# Designing a nanobody against an Asgard CRM domain-containing protein

The target, a CRM domain-containing protein from the Asgard group: MSKKLKKRLEKQLAQKWHEKADVNIGKKGISAGVVGEIDRRLEEQALIKIKFLQNFLTEDFSQAIQQLVKKTNSQLVEKRGKTVILYRAKQQQERAKSF

The starting nanobody, numbered sequentially along its chain: EVKLVESGGGLVQPGGSLRLSCAASGSLSIFIAVGWYRQTPGKQRDLVADIIMTGSINYGDSVKGRFTISRDNTKNTVYLQMNSLKPEDTAVYYCYGVDVRGVTYWGQGTQVTVSS

Here is the predicted structure of the unmutated complex.
């Protein structure tokens, strides 16, 4: 990976970490409703930030993340505490209109 | 193990068009960045175009307005549409992808020759 590309990717992740979480997961857990919301957000923006709230009950947080990734057909990019960034490439991406 | 294989290169007259394809042997959706570099003999590889995880696209200055990158995850393919080709575009074109762990995958390259 080139230094220029690495820097661009790192800037995008840093910006995402400073933004408000796109989806919060609380005591309802990884429900069909939460999965649907995440799916919709991933279709709008391929990179999303998800926060697991303190009222989210789990015995194994790593397993919960794996379940979430599988149900949303996404990939874990980065994890910091109870917050994760997920990625799912859109089905088809076109060239941006402006250069 | 994911392999990238370029195709669509060849000989074309100035002003012509070519479309390059880069087929992934696995899922293209594993990549947070995909793109094209080119290399002329005796020179370093130059960025042609890439698409990063946010959908942001970057083009090399010499190809802006003439080349268009796209990806189709259902076909596991990255494309480069090259219009208004010039002799200066003559190079080996390499496809690449970067996964979520930062691992870079390169294709073997396809020759593009723009000549009368």
């Amino acid at each position: 990976m080139s230094k220029k590309l690495k820097k661009r990717l790192e800037k995008q992740l840093a910006q995402k970490w400073h933004e408000k979480a796109d989806v919060n997961i609380g005591k309802k857990g990884i429900s069909a409703g939460v999965v649907g919301e995440i799916d919709r957000r991933l279709e709008e923006q391929a990179l999303i930030k998800i926060k697991f709230l303190q009222n989210f009950l789990t015995e194994d947080f790593s397993q919960a993340i794996q379940q979430l990734v599988k149900k949303t057909n996404s990939q874990l990019v980065e994890k910091r505490g109870k917050t994760v960034i997920l990625y799912r490439a859109k089905q088809q991406q076109e060239r941006a209109k402006s250069f | 193990e994911v392999k990238l294989v370029e195709s669509g290169g060849g000989l074309v007259q100035p002003g012509g068009s070519l479309r390059l394809s880069c087929a992934a042997s696995g899922s293209l959706s594993i990549f947070i960045a995909v793109g094209w570099y080119r290399q002329t003999p005796g020179k370093q590889r130059d960025l042609v175009a890439d698409i990063i995880m946010t959908g942001s696209i970057n083009y090399g200055d010499s190809v802006k307005g003439r080349f268009t990158i796209s990806r189709d995850n259902t076909k596991n393919t990255v494309y480069l549409q090259m219009n208004s080709l010039k002799p200066e575009d003559t190079a080996v074109y390499y496809c690449y992808g970067v996964d979520v762990r930062g691992v870079t995958y390169w294709g073997q390259g396809t020759q593009v020759t723009v000549s009368s």

All structures and binding effects here come from computation, not experiment.

## I52K/I57L/Y96L/T104L

Q: Is complex formation predicted to be favoured or disfavoured by I52K/I57L/Y96L/T104L?

A: Strongly disfavoured, and no reliable complex emerges. In the parent (the best design so far, here the starting nanobody), Ile52 of CDR2 lies against the target's helical Arg8, Leu9 and Gln12. The binder's Ile57, Tyr96 and Thr104 meet target Ala96, Leu5 and the Met1 backbone, respectively. Lysine beside Arg8 could be repelled, but any of these changes might contribute.

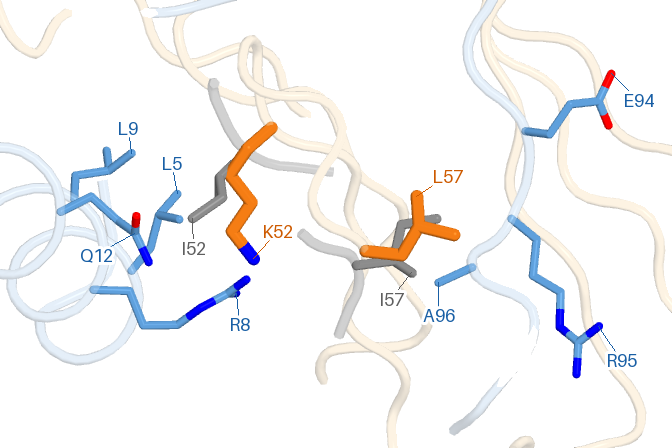
I52K and I57L overlaid on the parent's pose near target Arg8, Leu9 and Ala96, with old side chains gray, new ones orange and target residues blue. These views use one predicted model apiece and draw its polar contacts as dashes; a bond that most other predictions lack is treated as absent in the text.

## I30G/M53F/V98L/V100S

Q: Is I30G/M53F/V98L/V100S expected to gain affinity?

A: No, predicted affinity falls sharply, leaving the binding mode uncertain. The parent's Met53 nestles among target Leu9, Leu13, Leu47 and Tyr87, where a rigid ring may fit poorly. Glycine could also loosen CDR1, whose Ile30 backbone hydrogen-bonds to target Gln75. In CDR3, Val100 originally touches Gln75 too, while Val98 only grazes the target.

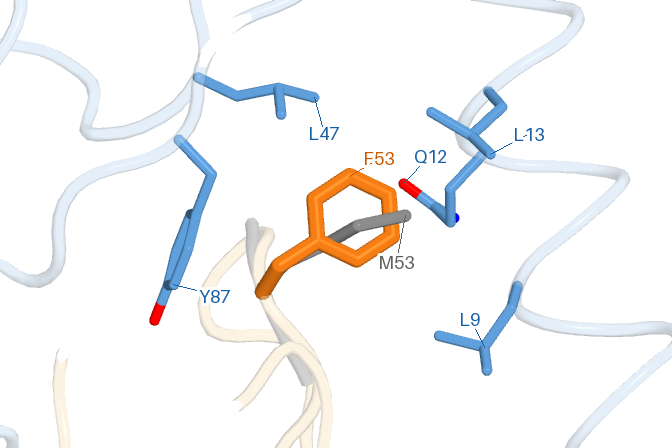
M53F beside target Leu9, Leu13, Leu47 and Tyr87.

## I51P

Q: Does I51P hurt the binder's predicted binding?

A: Yes, badly, and the binder cannot be placed with any certainty. Its Ile51 hardly reaches target Gln93, so lost contact explains little. Proline lacks a backbone NH and probably distorts the strand leading into CDR2.

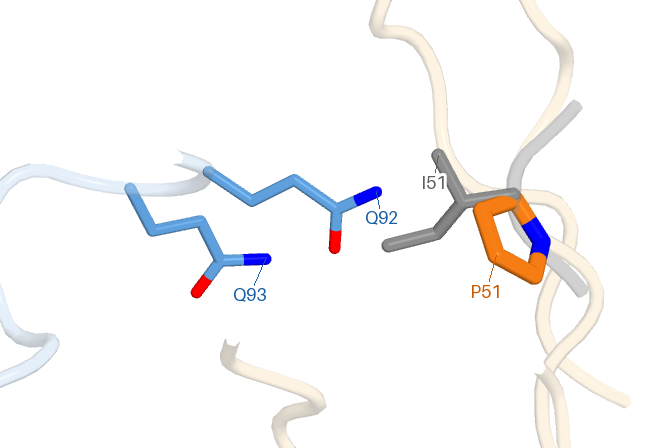
I51P near target Gln92 and Gln93.

## V98W/G102R

Q: Does modelled binding get worse or better with V98W/G102R?

A: Worse, most likely. Both CDR3 positions go from marginal contact to more: Trp98 covers target Met1, Leu5, Lys6 and Leu9, and Arg102 forms a salt bridge with target Glu78. However, the binder's Thr104 loses its hydrogen bond to target Met1, and its framework Asn73 stops leaning on target Gln91. The added bulk may shift the whole binder.

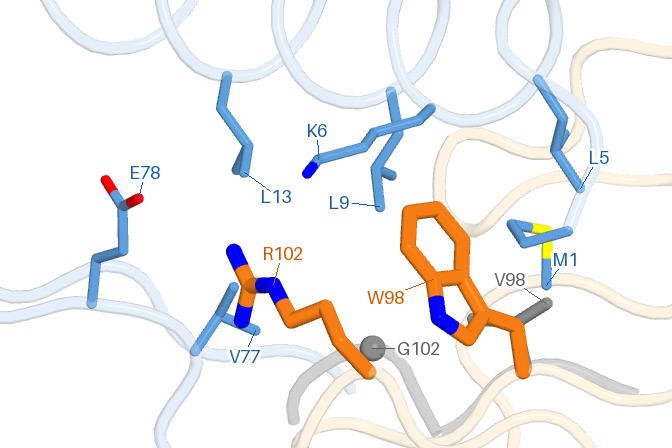
V98W and G102R with target Met1, Leu5, Lys6, Leu9 and Glu78.

## F31Q/A33K/S56K/V100I

Q: Do the predictions favour or disfavour the complex with F31Q/A33K/S56K/V100I?

A: They heavily disfavour it, yielding no trustworthy arrangement. The parent's small Ala33 sits against target Leu5 and its Ser56 skims target Arg8, so lysines could bring crowding and charge repulsion. The other changes affect binder Phe31, whose backbone bonds to target Tyr87, and Val100, beside target Gln75. Their separate effects are unknown.

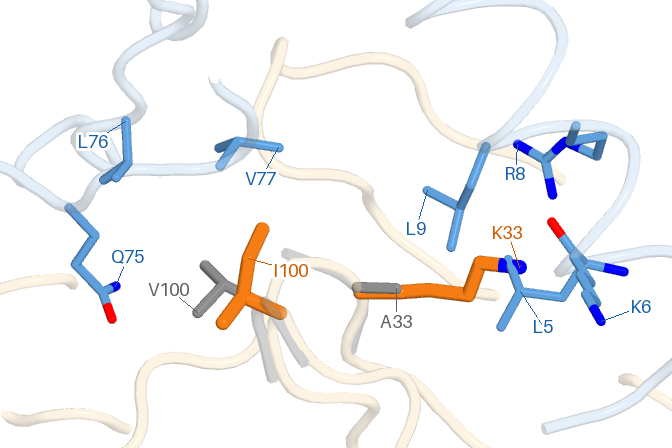
V100I and A33K overlaid on the parent's pose near target Leu5, Arg8 and Gln75.

## I32L

Q: Is I32L a gain-of-affinity change in the model?

A: No, predicted affinity is about the same. In CDR1, Ile32 touches target Leu9 and Tyr87, whereas leucine keeps only Tyr87. The binder's Met53 picks up target Gln12, but its Ile30 and Asn73 lose contacts with target Gln75 and Gln91. The similarly sized side chain seems tolerated, and the parent stays.

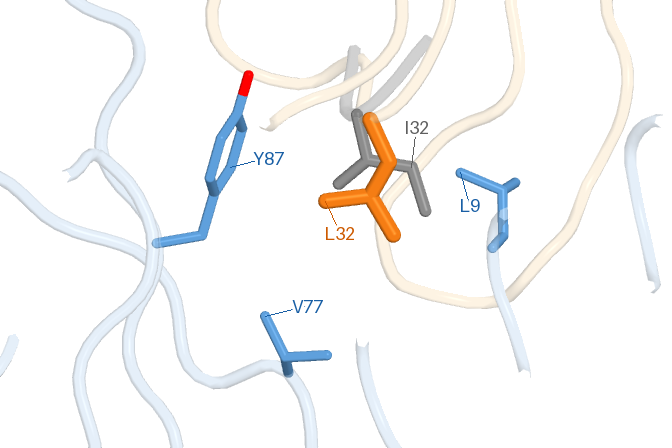
I32L beside target Leu9, Val77 and Tyr87.

## I52Q/T104I

Q: Is I52Q/T104I expected to hurt binding?

A: Yes, severely, with no dependable model of the complex. Glutamine puts a polar group where the binder's Ile52 covers target Leu9, and isoleucine removes the Thr104 hydroxyl that can bond to the target's Met1 backbone. Both positions also change in the first design, so their effects remain entangled.

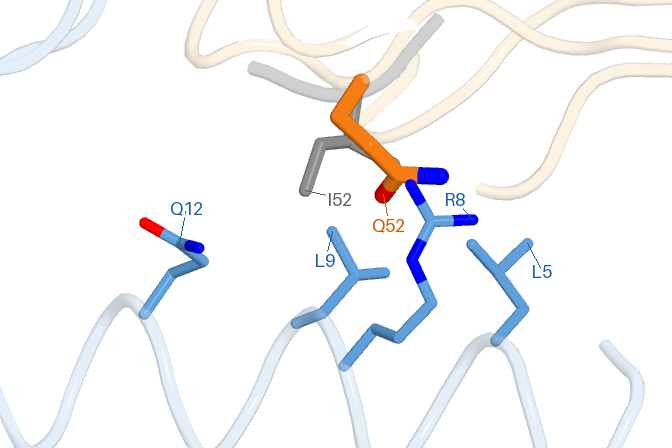
I52Q overlaid on the parent's pose near target Arg8, Leu9 and Gln12.

## S29V/I51Y/V100Q/T104Y

Q: Would predicted binding be worse or better with S29V/I51Y/V100Q/T104Y?

A: Much worse, and the binder's placement is unresolved. The parent's Ser29 and Val100 both meet target Gln75, and its Thr104 bonds to target Met1. Tyrosines at binder positions 51 and 104 may be too bulky, though there are no reliable new contacts to check.

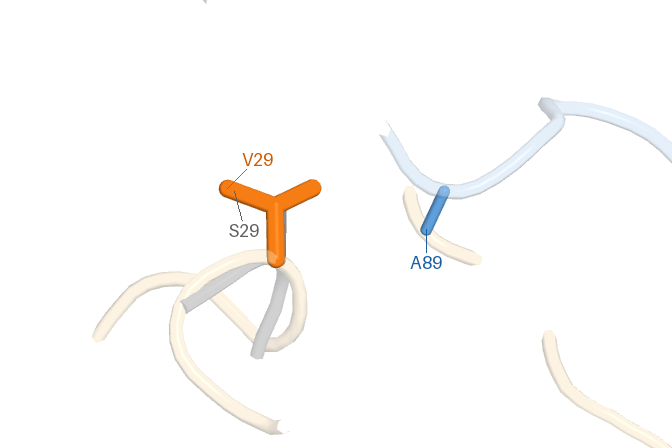
S29V near target Ala89.

## I32W

Q: Is modelled complex formation favoured or disfavoured by I32W?

A: Disfavoured. Tryptophan keeps the isoleucine's contacts with target Leu9 and Tyr87 and adds Val77, and the binder's Ile30, Met53 and Val100 gain contacts too. Yet binder Ile52 loses target Gln12, and Met53 loses target Leu13. Since leucine is tolerated here, the large ring probably nudges CDR2 out of place.

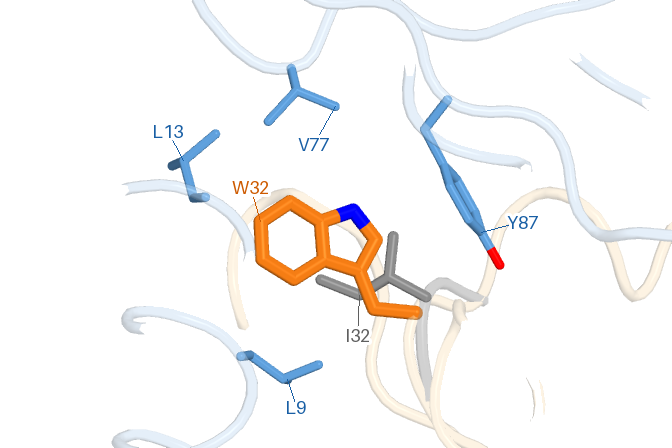
I32W among target Leu9, Leu13, Val77 and Tyr87.

## M53L

Q: Does M53L raise predicted affinity?

A: No, it is essentially unchanged, so the parent stays. Leucine retains the methionine's contacts with target Leu9 and Tyr87, gives up Leu13 and Leu47, and takes over Gln12 from the binder's Thr54. A shorter hydrophobic side chain apparently suffices on this patch.

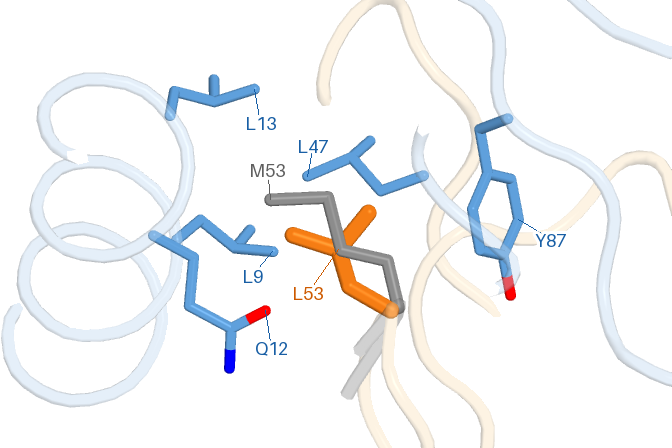
M53L among target Leu9, Gln12, Leu13, Leu47 and Tyr87.

## S29E/I57T/V100T/T104S

Q: Does S29E/I57T/V100T/T104S hurt binding in the model?

A: No, predicted binding holds about level, and these changes are not kept. The binder's Glu29 preserves the backbone bond to target Gln75 and adds contact with Ala89. Its Thr100 still touches Gln75, and Ser104, retaining a hydroxyl, still bonds to target Met1. Binder position 57 lets go of target Ala96 at no evident net cost.

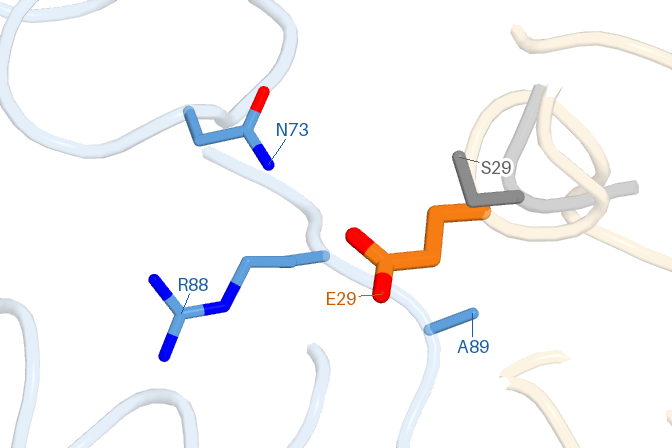
S29E near target Asn73, Arg88 and Ala89.

## S29R/T54M

Q: Is binding computed to get worse or better with S29R/T54M?

A: Better, most likely, and this design becomes the parent. The binder's Arg29 trades serine's backbone bond to target Gln75 for a salt bridge with Glu43, a hydrogen bond to the Ala89 backbone and contact with Gln91. It does sit near the target's like-charged Arg88.

In CDR2, Met54 keeps threonine's contact with target Gln12 and extends to Leu47, while neighbouring Met53 gains a backbone bond to Gln12. Longer reach may help at both sites, but neither change is tested alone.

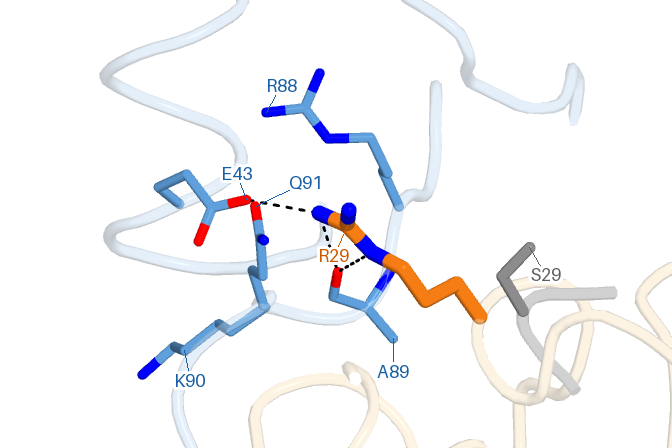
S29R with target Glu43, Arg88, Ala89 and Gln91.

## I32L/S56E/N58S/D99R

Q: Is the complex expected to be favoured or disfavoured by I32L/S56E/N58S/D99R?

A: Favoured, and all four changes carry forward. The binder's Glu56 turns a glancing contact with target Arg8 into a salt bridge, joining the one from binder Asp50, while the smaller Ser58 withdraws from Arg8. In CDR3, Arg99 hydrogen-bonds to target Gln75, where aspartate had no stable partner. Binder Leu32 again keeps target Tyr87 and drops Leu9. I32L was neutral alone, so the new polar contacts are the likelier explanation.

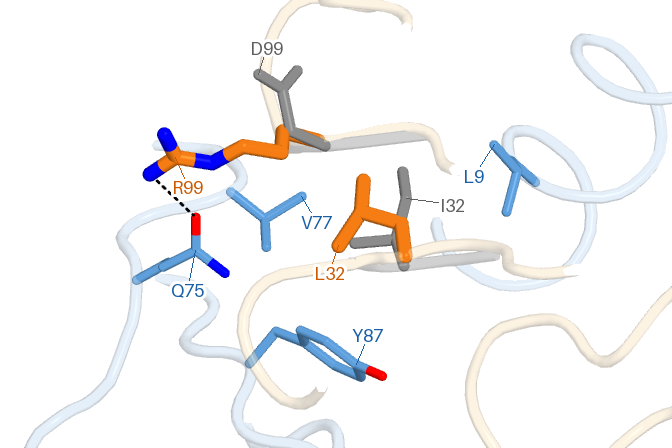
I32L and D99R near target Leu9, Gln75, Val77 and Tyr87.

## R101L

Q: Is R101L predicted to be a gain-of-affinity change?

A: Yes, modelled affinity improves, making this the new parent. Arg101 in CDR3 has no consistent partner, but leucine settles against target Leu9 and Val77, and binder Leu32 now reaches Val77 too. Covering this greasy surface apparently outweighs the loss of backbone bonds from the binder's Ile30 and Phe31, and of its Met53 contact with target Leu47.

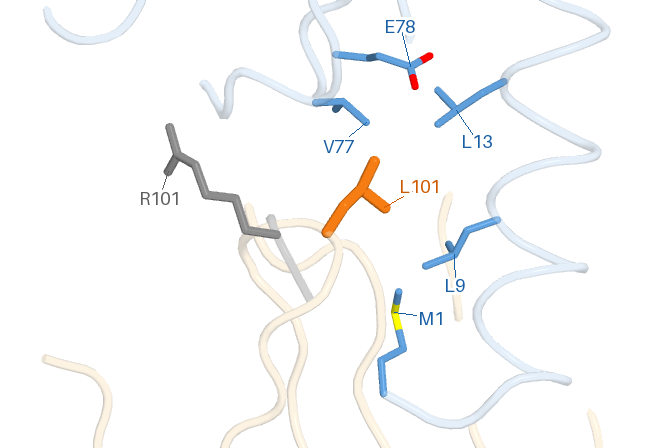
R101L near target Leu9, Leu13 and Val77.

## L28I/V98L/R99K/V100T

Q: Does L28I/V98L/R99K/V100T hurt predicted binding?

A: No, it helps, and the parent takes on all four changes. The binder's Lys99 makes a backbone hydrogen bond to target Gln75, which Arg99 only brushes in the parent, and its Met53 regains target Leu47. Binder Leu98 touches target Met1 as valine did, Thr100 stays marginal, and position 28 remains out of contact. Meanwhile, binder Leu101 loses target Leu9, and Thr104 loses its Met1 bond. These small trades do not clearly explain the gain.

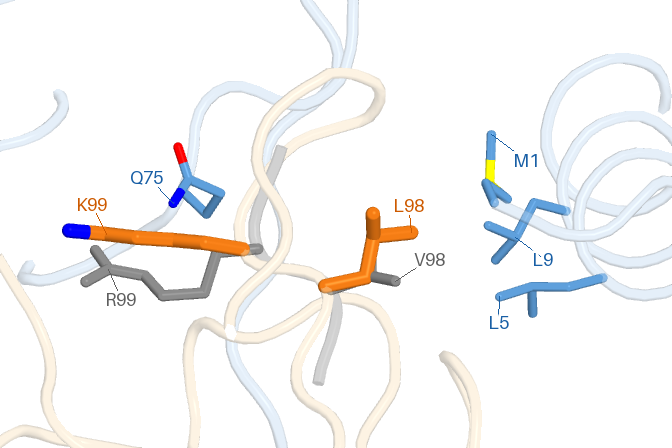
V98L and R99K near target Met1, Leu5, Leu9 and Gln75.

## I30L/A33Q/I52L/L101T

Q: Does expected binding get worse or better with I30L/A33Q/I52L/L101T?

A: Far worse, most likely. The binder's Leu101, which now rests on target Leu13, gives way to a threonine with no lasting contact. Its Leu52 keeps target Arg8 but exchanges Leu9 and Gln12 for Leu5. Binder Gln33 still meets Leu5, but Tyr96 no longer does, and Leu32 leaves target Val77 and Tyr87. Wider contact from binder Leu30 and new polar bonds elsewhere seem unable to offset this hydrophobic loss.

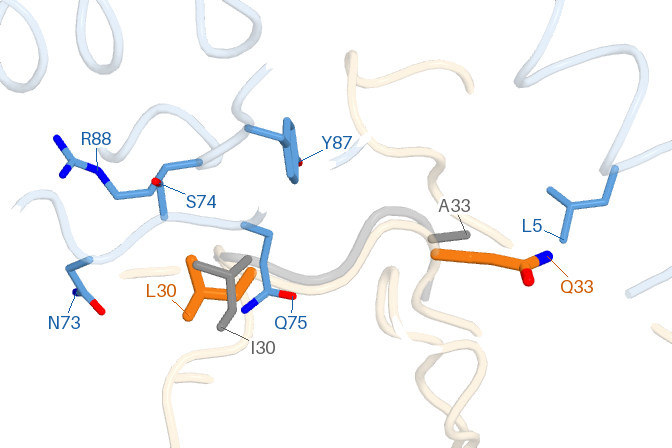
I30L and A33Q near target Leu5, Ser74, Gln75 and Arg88.

## D50T/S58L

Q: Is complex formation computed to be favoured or disfavoured by D50T/S58L?

A: Disfavoured. Threonine removes the salt bridge between binder Asp50 and target Arg8, and only grazes target Leu5. Binder Leu58 lies against target Lys4 and Arg8, more contact than serine offered, but cannot balance their charge. New hydrogen bonds appear elsewhere, while binder Ala33 loses Leu5. The missing salt bridge is a plausible cause, though it is not isolated.

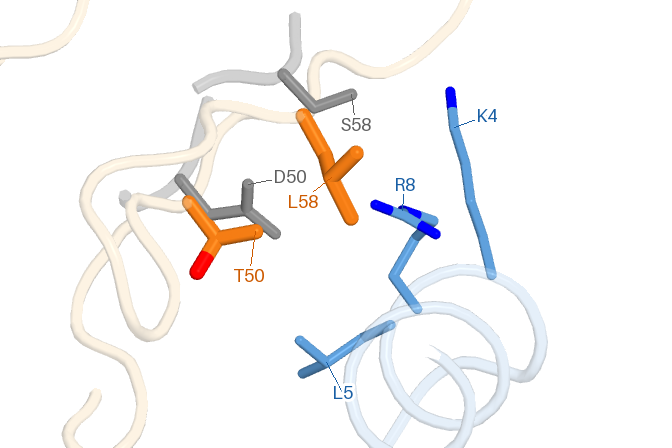
S58L and D50T beside target Lys4, Leu5 and Arg8.

## K99D/L101P

Q: Does K99D/L101P increase modelled affinity?

A: No, it reduces it greatly. The binder's Asp99 keeps lysine's backbone bond to target Gln75 and adds a side-chain bond. Its Pro101, however, abandons target Leu13 and scarcely reaches Met1, while Tyr96 loses target Leu5. Aspartate is the original residue at 99, so suspicion falls mainly on proline, which removes a hydrophobic contact and may reshape CDR3.

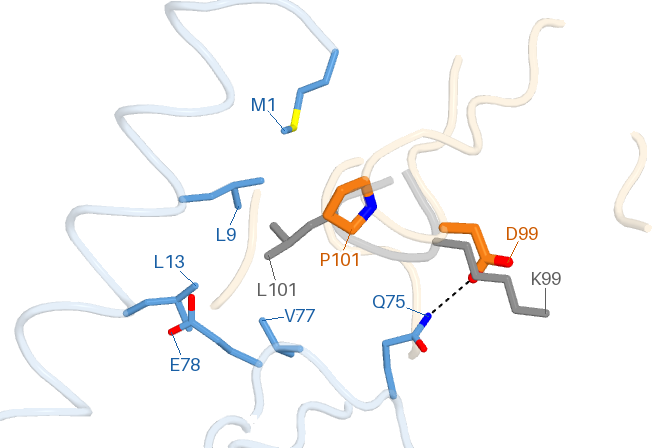
L101P and K99D near target Met1, Leu13 and Gln75.

## What this target wants from a binder

The best design overall combines L28I/S29R/I32L/T54M/S56E/N58S/V98L/D99K/V100T/R101L. It is predicted to bind far better than the start, with a confidently modelled interface.

Its sequence: EVKLVESGGGLVQPGGSLRLSCAASGSIRIFLAVGWYRQTPGKQRDLVADIIMMGEISYGDSVKGRFTISRDNTKNTVYLQMNSLKPEDTAVYYCYGLKTLGVTYWGQGTQVTVSS

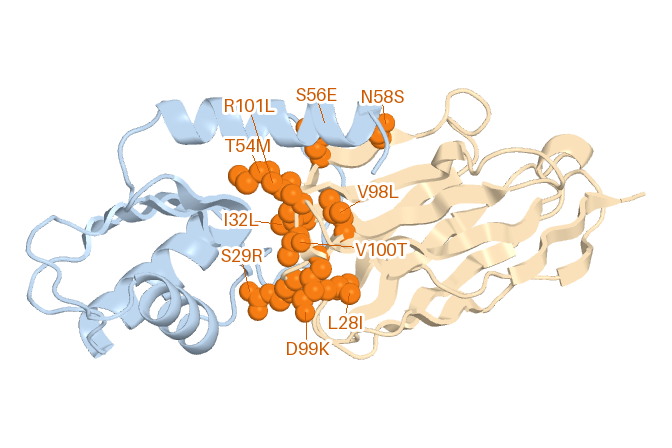
The final complex, with the target pale blue, the binder pale orange and side chains that differ from the start as orange spheres.

The predictions favour moderately sized hydrophobic side chains over the target's Leu9, Leu13, Leu47, Val77 and Tyr87. The binder supplies Leu32, Ile52, Met53, Met54 and Leu101, with R101L the only gain traced to a single change. Isoleucine at 32 and leucine at 53 do about as well in the backgrounds tried. The binder's small Ala33 and aromatic Tyr96 cover target Leu5.

Around that patch, the favoured designs match charges: binder Asp50 and Glu56 with target Arg8, and binder Arg29 with target Glu43. The backbone of binder position 99 holds target Gln75.

The predictions argue against proline at binder position 51 and tryptophan at 32. With less certainty, because other changes came along, they also discourage replacing Ile52 or Asp50, long polar residues at 33, tryptophan at 98, and threonine or proline at 101. Extra contacts tend not to pay when existing hydrophobic contacts or salt bridges are lost in exchange.